# Substitutions in a nanobody designed against a DUF1569 protein

The target is a DUF1569 domain-containing protein from Chitinophaga.

Target sequence: MIALFPLSQPATLAAVLEKLQPDTTPAWGRMNAQQMIEHLDGIVRHSASDEGTEILSPEETLPKLRRWLETDKPLPKDFMNPVYKDRPPAHPDLETAIRSLHEGLAHFHQVYDLHPEHTSPHPVFGYLDYEGWLRFHQKHFRHHLTQFGLLEE

Starting nanobody, numbered sequentially along the chain: QVQLQESGGGLVQPGGSLRLSCAASGFTIEDHNVYWVRQAPGEGREWVSVIDALLEGPYYADSVKGRFTIARDNVKNTLYLLMDSLKSDDTAVYYCAALMLRGYGVNYTFHWGQGTQVTVSS

The two are predicted to dock like this:
Amino acid sequence: MIALFPLSQPATLAAVLEKLQPDTTPAWGRMNAQQMIEHLDGIVRHSASDEGTEILSPEETLPKLRRWLETDKPLPKDFMNPVYKDRPPAHPDLETAIRSLHEGLAHFHQVYDLHPEHTSPHPVFGYLDYEGWLRFHQKHFRHHLTQFGLLEE
Amino acid sequence: QVQLQESGGGLVQPGGSLRLSCAASGFTIEDHNVYWVRQAPGEGREWVSVIDALLEGPYYADSVKGRFTIARDNVKNTLYLLMDSLKSDDTAVYYCAALMLRGYGVNYTFHWGQGTQVTVSS
Repeated sequence: MIALFPLSQPATLAAVLEKLQPDTTPAWGRMNAQQMIEHLDGIVRHSASDEGTEILSPEETLPKLRRWLETDKPLPKDFMNPVYKDRPPAHPDLETAIRSLHEGLAHFHQVYDLHPEHTSPHPVFGYLDYEGWLRFHQKHFRHHLTQFGLLEE
Repeated sequence: QVQLQESGGGLVQPGGSLRLSCAASGFTIEDHNVYWVRQAPGEGREWVSVIDALLEGPYYADSVKGRFTIARDNVKNTLYLLMDSLKSDDTAVYYCAALMLRGYGVNYTFHWGQGTQVTVSS
């Protein structure tokens, strides 16, 4: 079972990210290391926010997609990767981006601890609660950490 | 550069059949949710069919279920819509579309083809 990366303990992620360098290249896709970290951070922070997004999946597929999320199946390659290049960095360097990601995850857990009824929308999966978002993030982190050679497939 | 190019539309009698094609370039169709969507004159866009990247199965709107078949050729990077038992209500411009992430967070959007006209008329 290698489809999920555990996010309940910050030390687990920190240990994996010790190997990530600014010039670490991905096995697939077009993001650099900092873009990958900022990509994860953005979705984590969205999941803990009151921001909306349009739900793009047909309504008939949403129950099946949510059941898929409960499986141990990995995300397909390039499914969650941007197809568009040249995004400006949000942070001055990789170290600062990683610190922001750790803060984003801590905030995510805290929001749902304080507001266990909170939900927010994912454009593919629809409205998710804490358990749904946690499973998504665990698949999503597994996907990108593997992409950058930090985890075995 | 992502591109989607539809073809195969035309004029057909009720009960007839058509096969639409959508050639994709700039991305791998197998890794994305790829849709057929239609727009009748004076109407909004209506979802028709999807091959979902996560669920791996085809799904259809109730209005076309049993009559239309979506298929994917991963070698040719091409999506198809096989339309049988066509009705006047199926008259529309048919678009293929792929769901793409356009930035950070959850900024997903559809990348659309130019469309192909299907006209079902006696």

All structures and binding outcomes here are predictions, with no affinity measurements behind them.

Round 1. The binder substitution p.Asp52Asn, in CDR2, is predicted to be harmless but no help, so the starting design remains the running best. Aspartate and asparagine both only graze target Leu65, which suggests that the charge matters little here. Binder residues 31 to 33 pick up contacts with target Met80, without evident benefit.

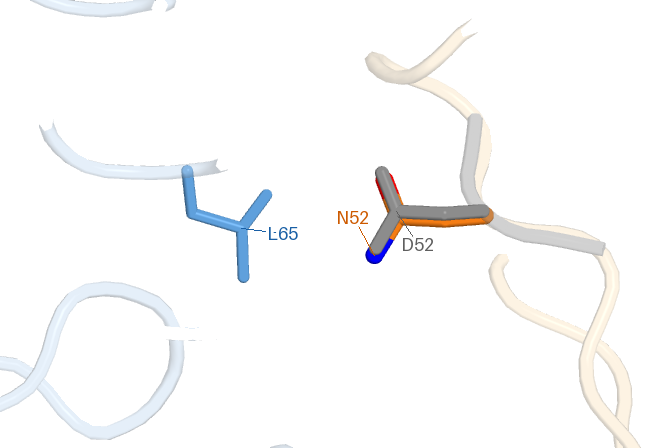
The p.Asp52Asn site beside target Leu65, with the old side chain in gray, the new one in orange and the target in blue. Throughout, dashed lines are the polar contacts of just the one model drawn; the text counts only contacts that most of the models share.

Round 2. With p.Leu101Gln and p.Val106Leu together in CDR3, the modelled interaction gets stronger, and both enter the running best. Gln101 stays against target Pro82 and trades packing on Met80 for a hydrogen bond to the Asn81 backbone. The longer Leu106 keeps target His46 and Pro123, leaves Thr53 and reaches Ile43 and His122. Binder Gly103, Tyr104 and Tyr108 also gain hydrogen bonds, to target Val83, Arg87 and Phe79 respectively. Better nonpolar filling and polar pairing could both contribute, and this round cannot separate them.

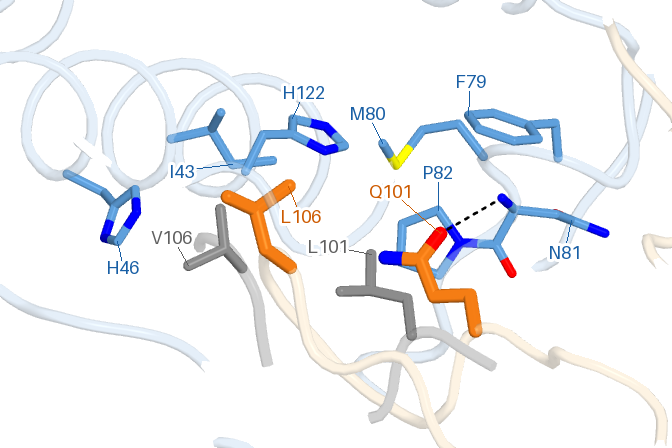
Substitutions p.Leu101Gln and p.Val106Leu among target Ile43, His46, Met80, Asn81, Pro82 and His122.

Round 3. Combining p.Asp52Trp in CDR2 with p.Leu99Tyr in CDR3 is predicted to diminish binding sharply, and neither is kept. Trp52 presses against target Thr61 and Leu65, while Tyr99 adds target Val124 to the existing contact with Leu56. However, the nanobody shifts, parting its Leu54 from target Leu65 and breaking its Gly103 backbone bond. One or both rings may be too bulky for the original fit.

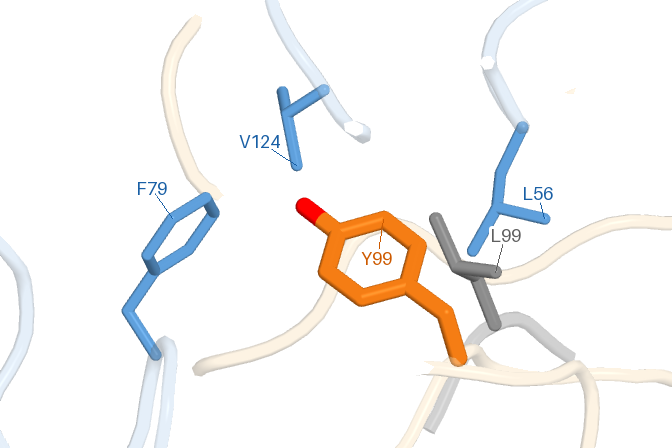
The p.Leu99Tyr site with target Leu56, Phe79 and Val124.

Round 4. The CDR3 pair p.Tyr104Arg and p.Tyr108Arg comes out far behind in the prediction and is discarded. In the running best, Tyr104 lies against target Tyr84 and Arg87, and Tyr108 covers target Pro123 and Val124. The variant cannot be placed reliably, so its contacts are unknown. Positive charge plausibly suits neither the neighborhood of an arginine nor a nonpolar patch.

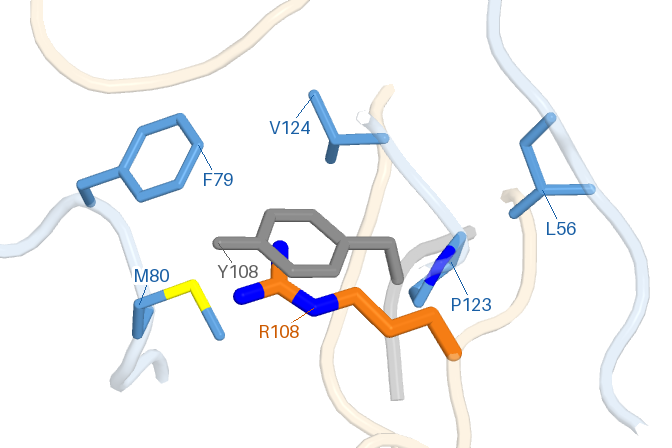
The p.Tyr108Arg site with target Phe79, Pro123 and Val124.

Round 5. Making p.Tyr104Ile and p.Thr109Tyr in CDR3 leaves predicted binding about level, and the running best stands. Ile104 keeps target Tyr84 and exchanges Arg87 for His39, while binder position 109 only brushes target Leu56 with either side chain. The tyrosine's hydrogen bond to target Arg87 thus appears dispensable, at least when other packing is available.

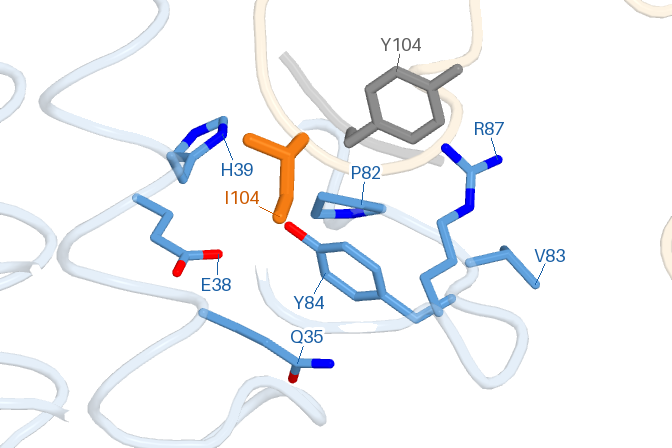
Substitution p.Tyr104Ile near target His39, Tyr84 and Arg87.

Round 6. On its own, p.Gly103Val in CDR3 is predicted to be harmful, so glycine stays. Valine meets target Met31 and Pro82, and its backbone bonds to target His39 in place of Val83. Its neighbors lose contacts: binder Gln101 leaves target Pro82, and binder Tyr104 no longer bonds to target Arg87. Glycine probably permits a loop shape that a branched residue disturbs.

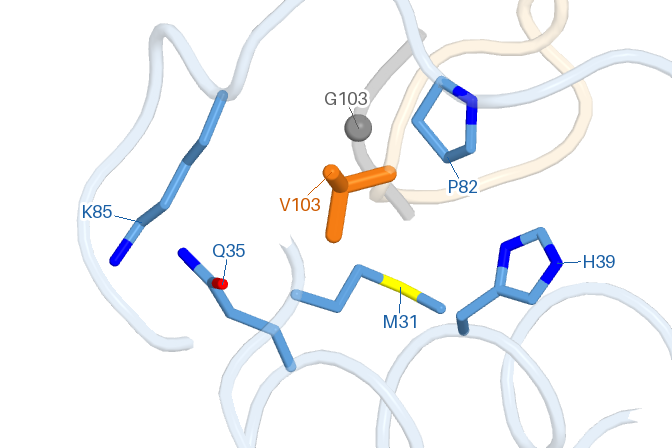
Substitution p.Gly103Val near target Met31, His39 and Pro82, with the old binder laid onto the new pose.

Round 7. Together, p.Asp31Asn in CDR1 and p.Asp52Asn in CDR2 make little difference to the prediction and are not carried forward. Asn31 removes a negative charge near target Asp78 and forms a backbone hydrogen bond with target Met80, while Asn52 remains at the fringe of target Leu65. Binder Tyr104 and Tyr108 lose their hydrogen bonds, which may offset any relief from repulsion.

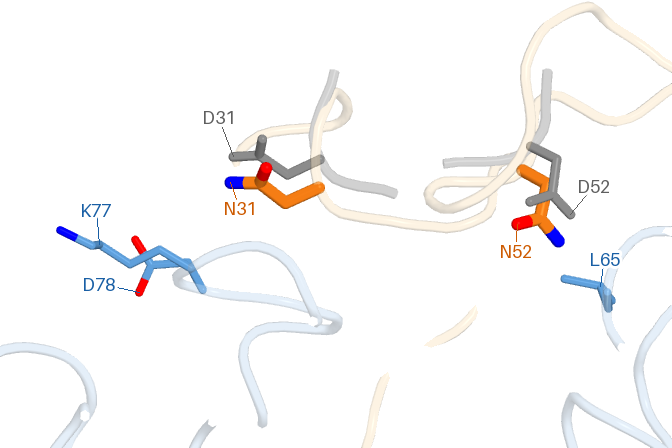
Substitutions p.Asp31Asn and p.Asp52Asn with target Leu65, Lys77 and Asp78.

Round 8. The CDR2 substitution p.Leu55Ile is predicted to boost binding and joins the running best. Both isomers rest on Lys64, Leu65 and Trp68 of a target helix. Elsewhere, binder Asp31 loses its packing on target Asp78, and binder Leu54 its backbone bond to target Trp68. These contacts do not explain the gain, although branching nearer the backbone might fit the helix surface better.

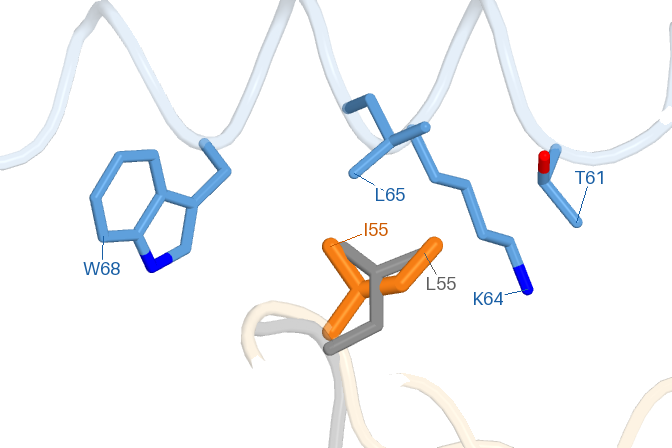
Substitution p.Leu55Ile beside target Thr61, Lys64, Leu65 and Trp68.

Round 9. A design carrying p.Asp52Asn and the reversal p.Ile55Leu is expected to be a weaker binder, and it is set aside. Leu55 holds target Lys64 and Leu65 but here misses Trp68, and Asn52 again only skims target Leu65. Because p.Asp52Asn is neutral in round 1, the loss of isoleucine is the likelier cause.

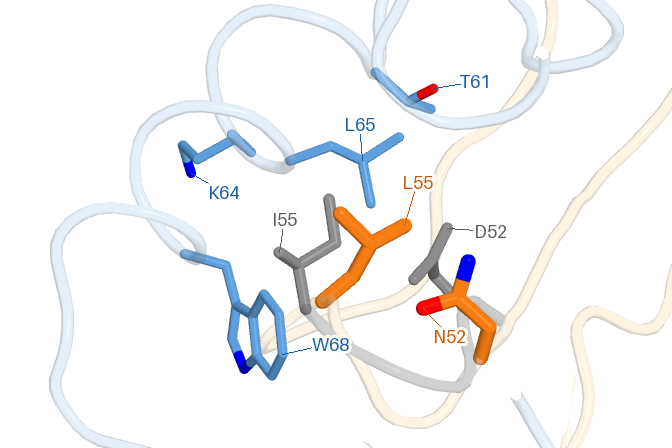
Substitutions p.Asp52Asn and p.Ile55Leu alongside target Thr61, Lys64, Leu65 and Trp68.

Round 10. With p.Tyr108Leu and p.Phe110Gln in CDR3, the modelled interaction holds roughly steady, and the running best is unchanged. Leu108 lacks the tyrosine's bond to the target Phe79 backbone, but keeps target Pro123 and swaps Val124 for Met80. Gln110 largely lets go of target Leu56, and binder residues 103 to 105 lose hydrogen bonds. A sizeable aliphatic group seems an adequate replacement for the ring at 108.

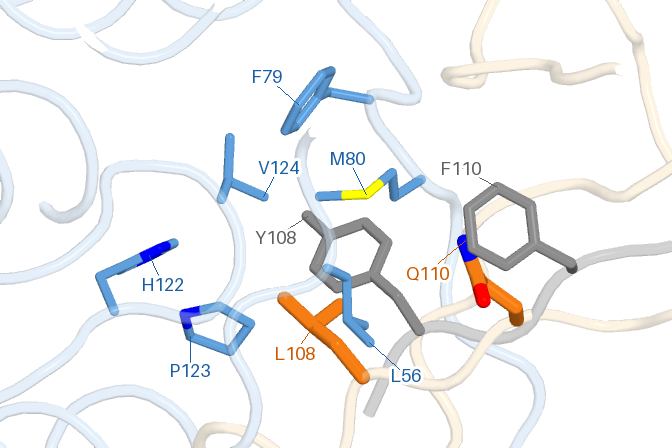
Substitutions p.Tyr108Leu and p.Phe110Gln with target Leu56, Phe79, Met80, Pro123 and Val124.

Round 11. After p.Tyr108Ala alone, the modelled interaction gets weaker, so tyrosine is retained. Alanine reaches only target Pro123, giving up Val124 and the bond to Phe79. Binder residues 103 to 105 lose the same hydrogen bonds as in round 10, where there is no net penalty. The comparison points to missing nonpolar bulk at 108 as the cause.

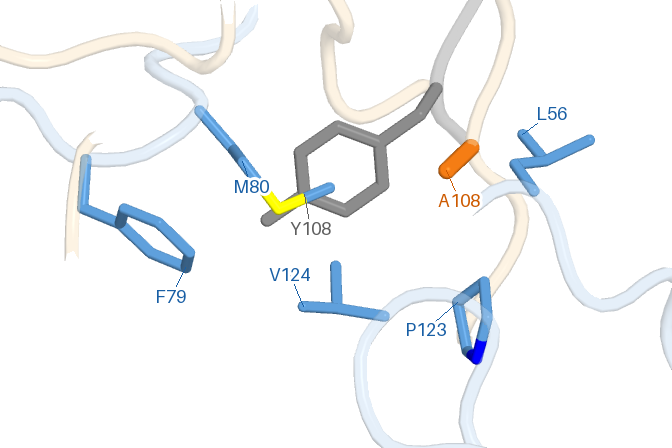
The p.Tyr108Ala site facing target Phe79, Met80, Pro123 and Val124.

Round 12. The reversals p.Ile55Leu and p.Leu106Val are predicted to be very harmful together, and both are rejected. Leu55 again misses target Trp68. Val106 withdraws from target Ile43 and His122 and sits against His46, Thr53 and Pro123, while binder residues 103 to 105 lose hydrogen bonds. The drop exceeds that in round 9, suggesting that the reach of Leu106 matters in its own right.

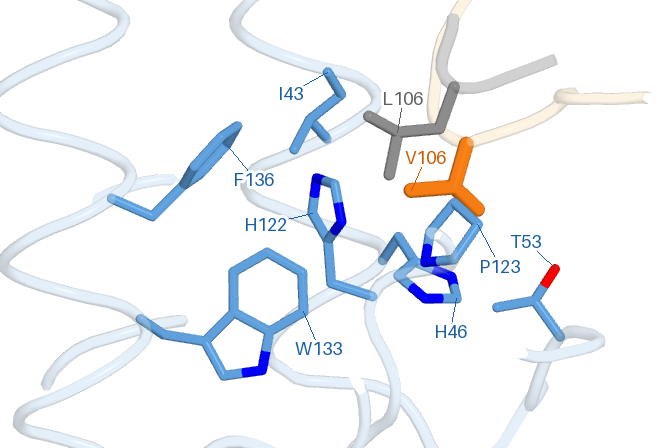
Substitution p.Leu106Val among target Ile43, His46, Thr53, His122 and Pro123.

Round 13. Pairing p.Tyr59Trp in CDR2 with p.Gly105Leu in CDR3 gives what is expected to be a much weaker binder, and the running best stands. Trp59 keeps target Thr61 but moves from Lys64 to Pro58 and Glu60. Leu105 meets target Gly42 and Ile43, without the glycine's backbone bond to target Tyr84. Binder Ile55 also loses target Trp68, and framework Trp47 loses target Glu60. Added bulk at either site may displace established contacts.

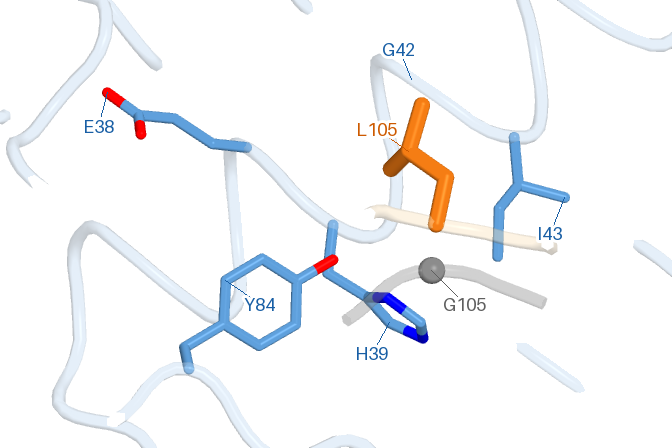
Substitution p.Gly105Leu near target His39, Gly42, Ile43 and Tyr84.

Round 14. The combination of p.Asn33Ser in CDR1 and p.Ala53Val in CDR2 comes out ahead in the prediction and becomes the running best. Position 33 has no lasting contact with the target before or after, and position 53 stays just at the edge of target Pro76 and Phe79. The contacts leave this gain unexplained. An effect on loop shape is possible, but neither substitution can be credited alone.

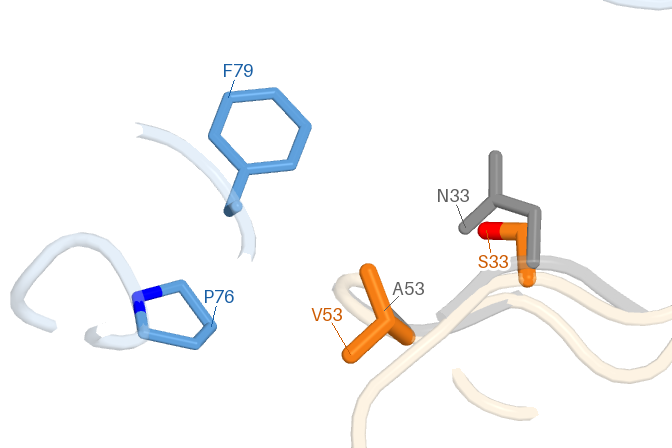
Substitutions p.Asn33Ser and p.Ala53Val with target Pro76 and Phe79.

Round 15. Introducing p.Asp31Lys in CDR1 and p.Tyr108Met in CDR3 is predicted to be about neutral, and neither is adopted. Lys31 replaces a like-charge approach to target Asp78 with a salt bridge. Met108 keeps target Pro123 and Val124 and gains Met80, but loses both packing and hydrogen bonding with Phe79. The effects may cancel, or both may be small, as rounds 7 and 10 would suggest.

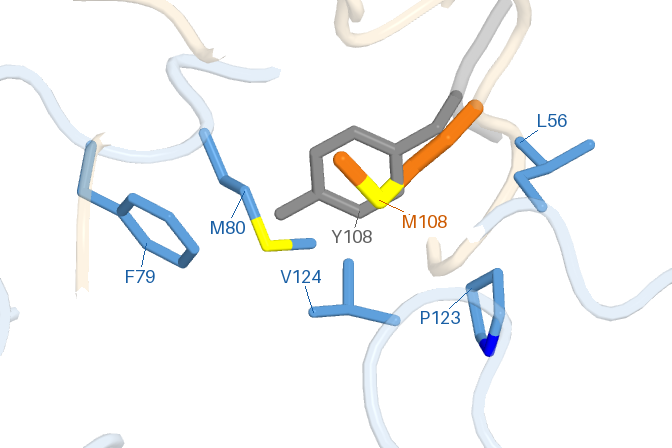
The p.Tyr108Met site with target Phe79, Met80, Pro123 and Val124.

Round 16. Applying p.Tyr35Arg in CDR1 and p.Leu54Val in CDR2 is predicted to diminish binding, so both are dropped. Arg35 preserves the contact with target Pro58 and adds a hydrogen bond to the target Leu56 backbone. The shorter Val54 still meets target Leu65, Trp68, Pro76 and Phe79, but loses Phe125 and the backbone bond to Trp68. Underfilling this hydrophobic pocket is a plausible cause, though the new charge at 35 may also be responsible.

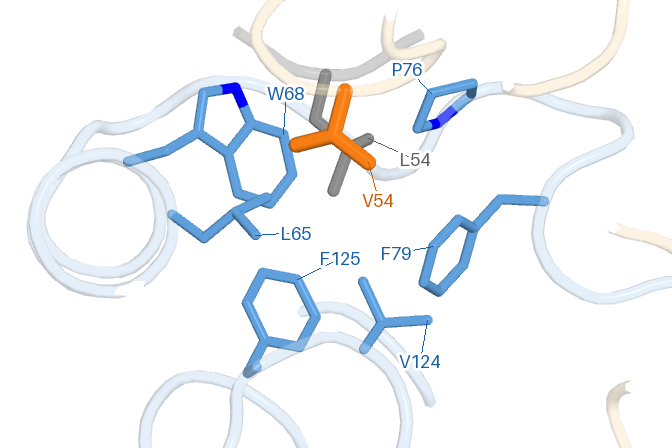
Substitution p.Leu54Val among target Leu65, Trp68, Pro76, Phe79 and Phe125.

The best design overall is that of round 14, carrying p.Asn33Ser, p.Ala53Val, p.Leu55Ile, p.Leu101Gln and p.Val106Leu. It is expected to be a far stronger binder than the starting nanobody, and its interface is modelled with confidence.

Final sequence: QVQLQESGGGLVQPGGSLRLSCAASGFTIEDHSVYWVRQAPGEGREWVSVIDVLIEGPYYADSVKGRFTIARDNVKNTLYLLMDSLKSDDTAVYYCAALMQRGYGLNYTFHWGQGTQVTVSS

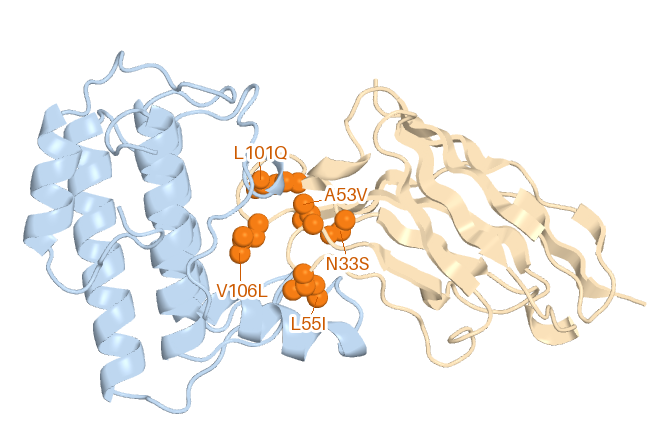
The whole final complex, with the target in pale blue, the binder in pale orange and the side chains that differ from the start as orange spheres.

Against this target, the predictions favor well-fitted nonpolar side chains in CDR2 and CDR3. In CDR2, Leu54 occupies the pocket formed by target Leu65, Trp68, Pro76, Phe79 and Phe125, and isoleucine is preferred to leucine at 55. In CDR3, position 106 appears to need the length of leucine to reach target Ile43 and His122. Position 108 suits a large, mostly nonpolar residue over target Pro123, with leucine and methionine tolerated in place of tyrosine in the pairs tried. Binder Tyr35, Trp47, Tyr59, Leu99 and Phe110 complete the interface along target residues 56 to 64.

The predictions also favor keeping glycine at binder position 103, and possibly at 105, on either side of a tyrosine or isoleucine that rests on target Tyr84. Binder Gln101, Ser33 and Val53 belong to favored combinations, though their separate contributions are unknown. The changes to avoid are valine at 103, alanine at 108 and, on the evidence of paired substitutions, arginines at 104 and 108, larger rings at 52 and 99, added bulk at 59 and 105, and valine at 54 or 106. Removing or reversing the charge that faces target Asp78 brings no predicted gain in the combinations tried.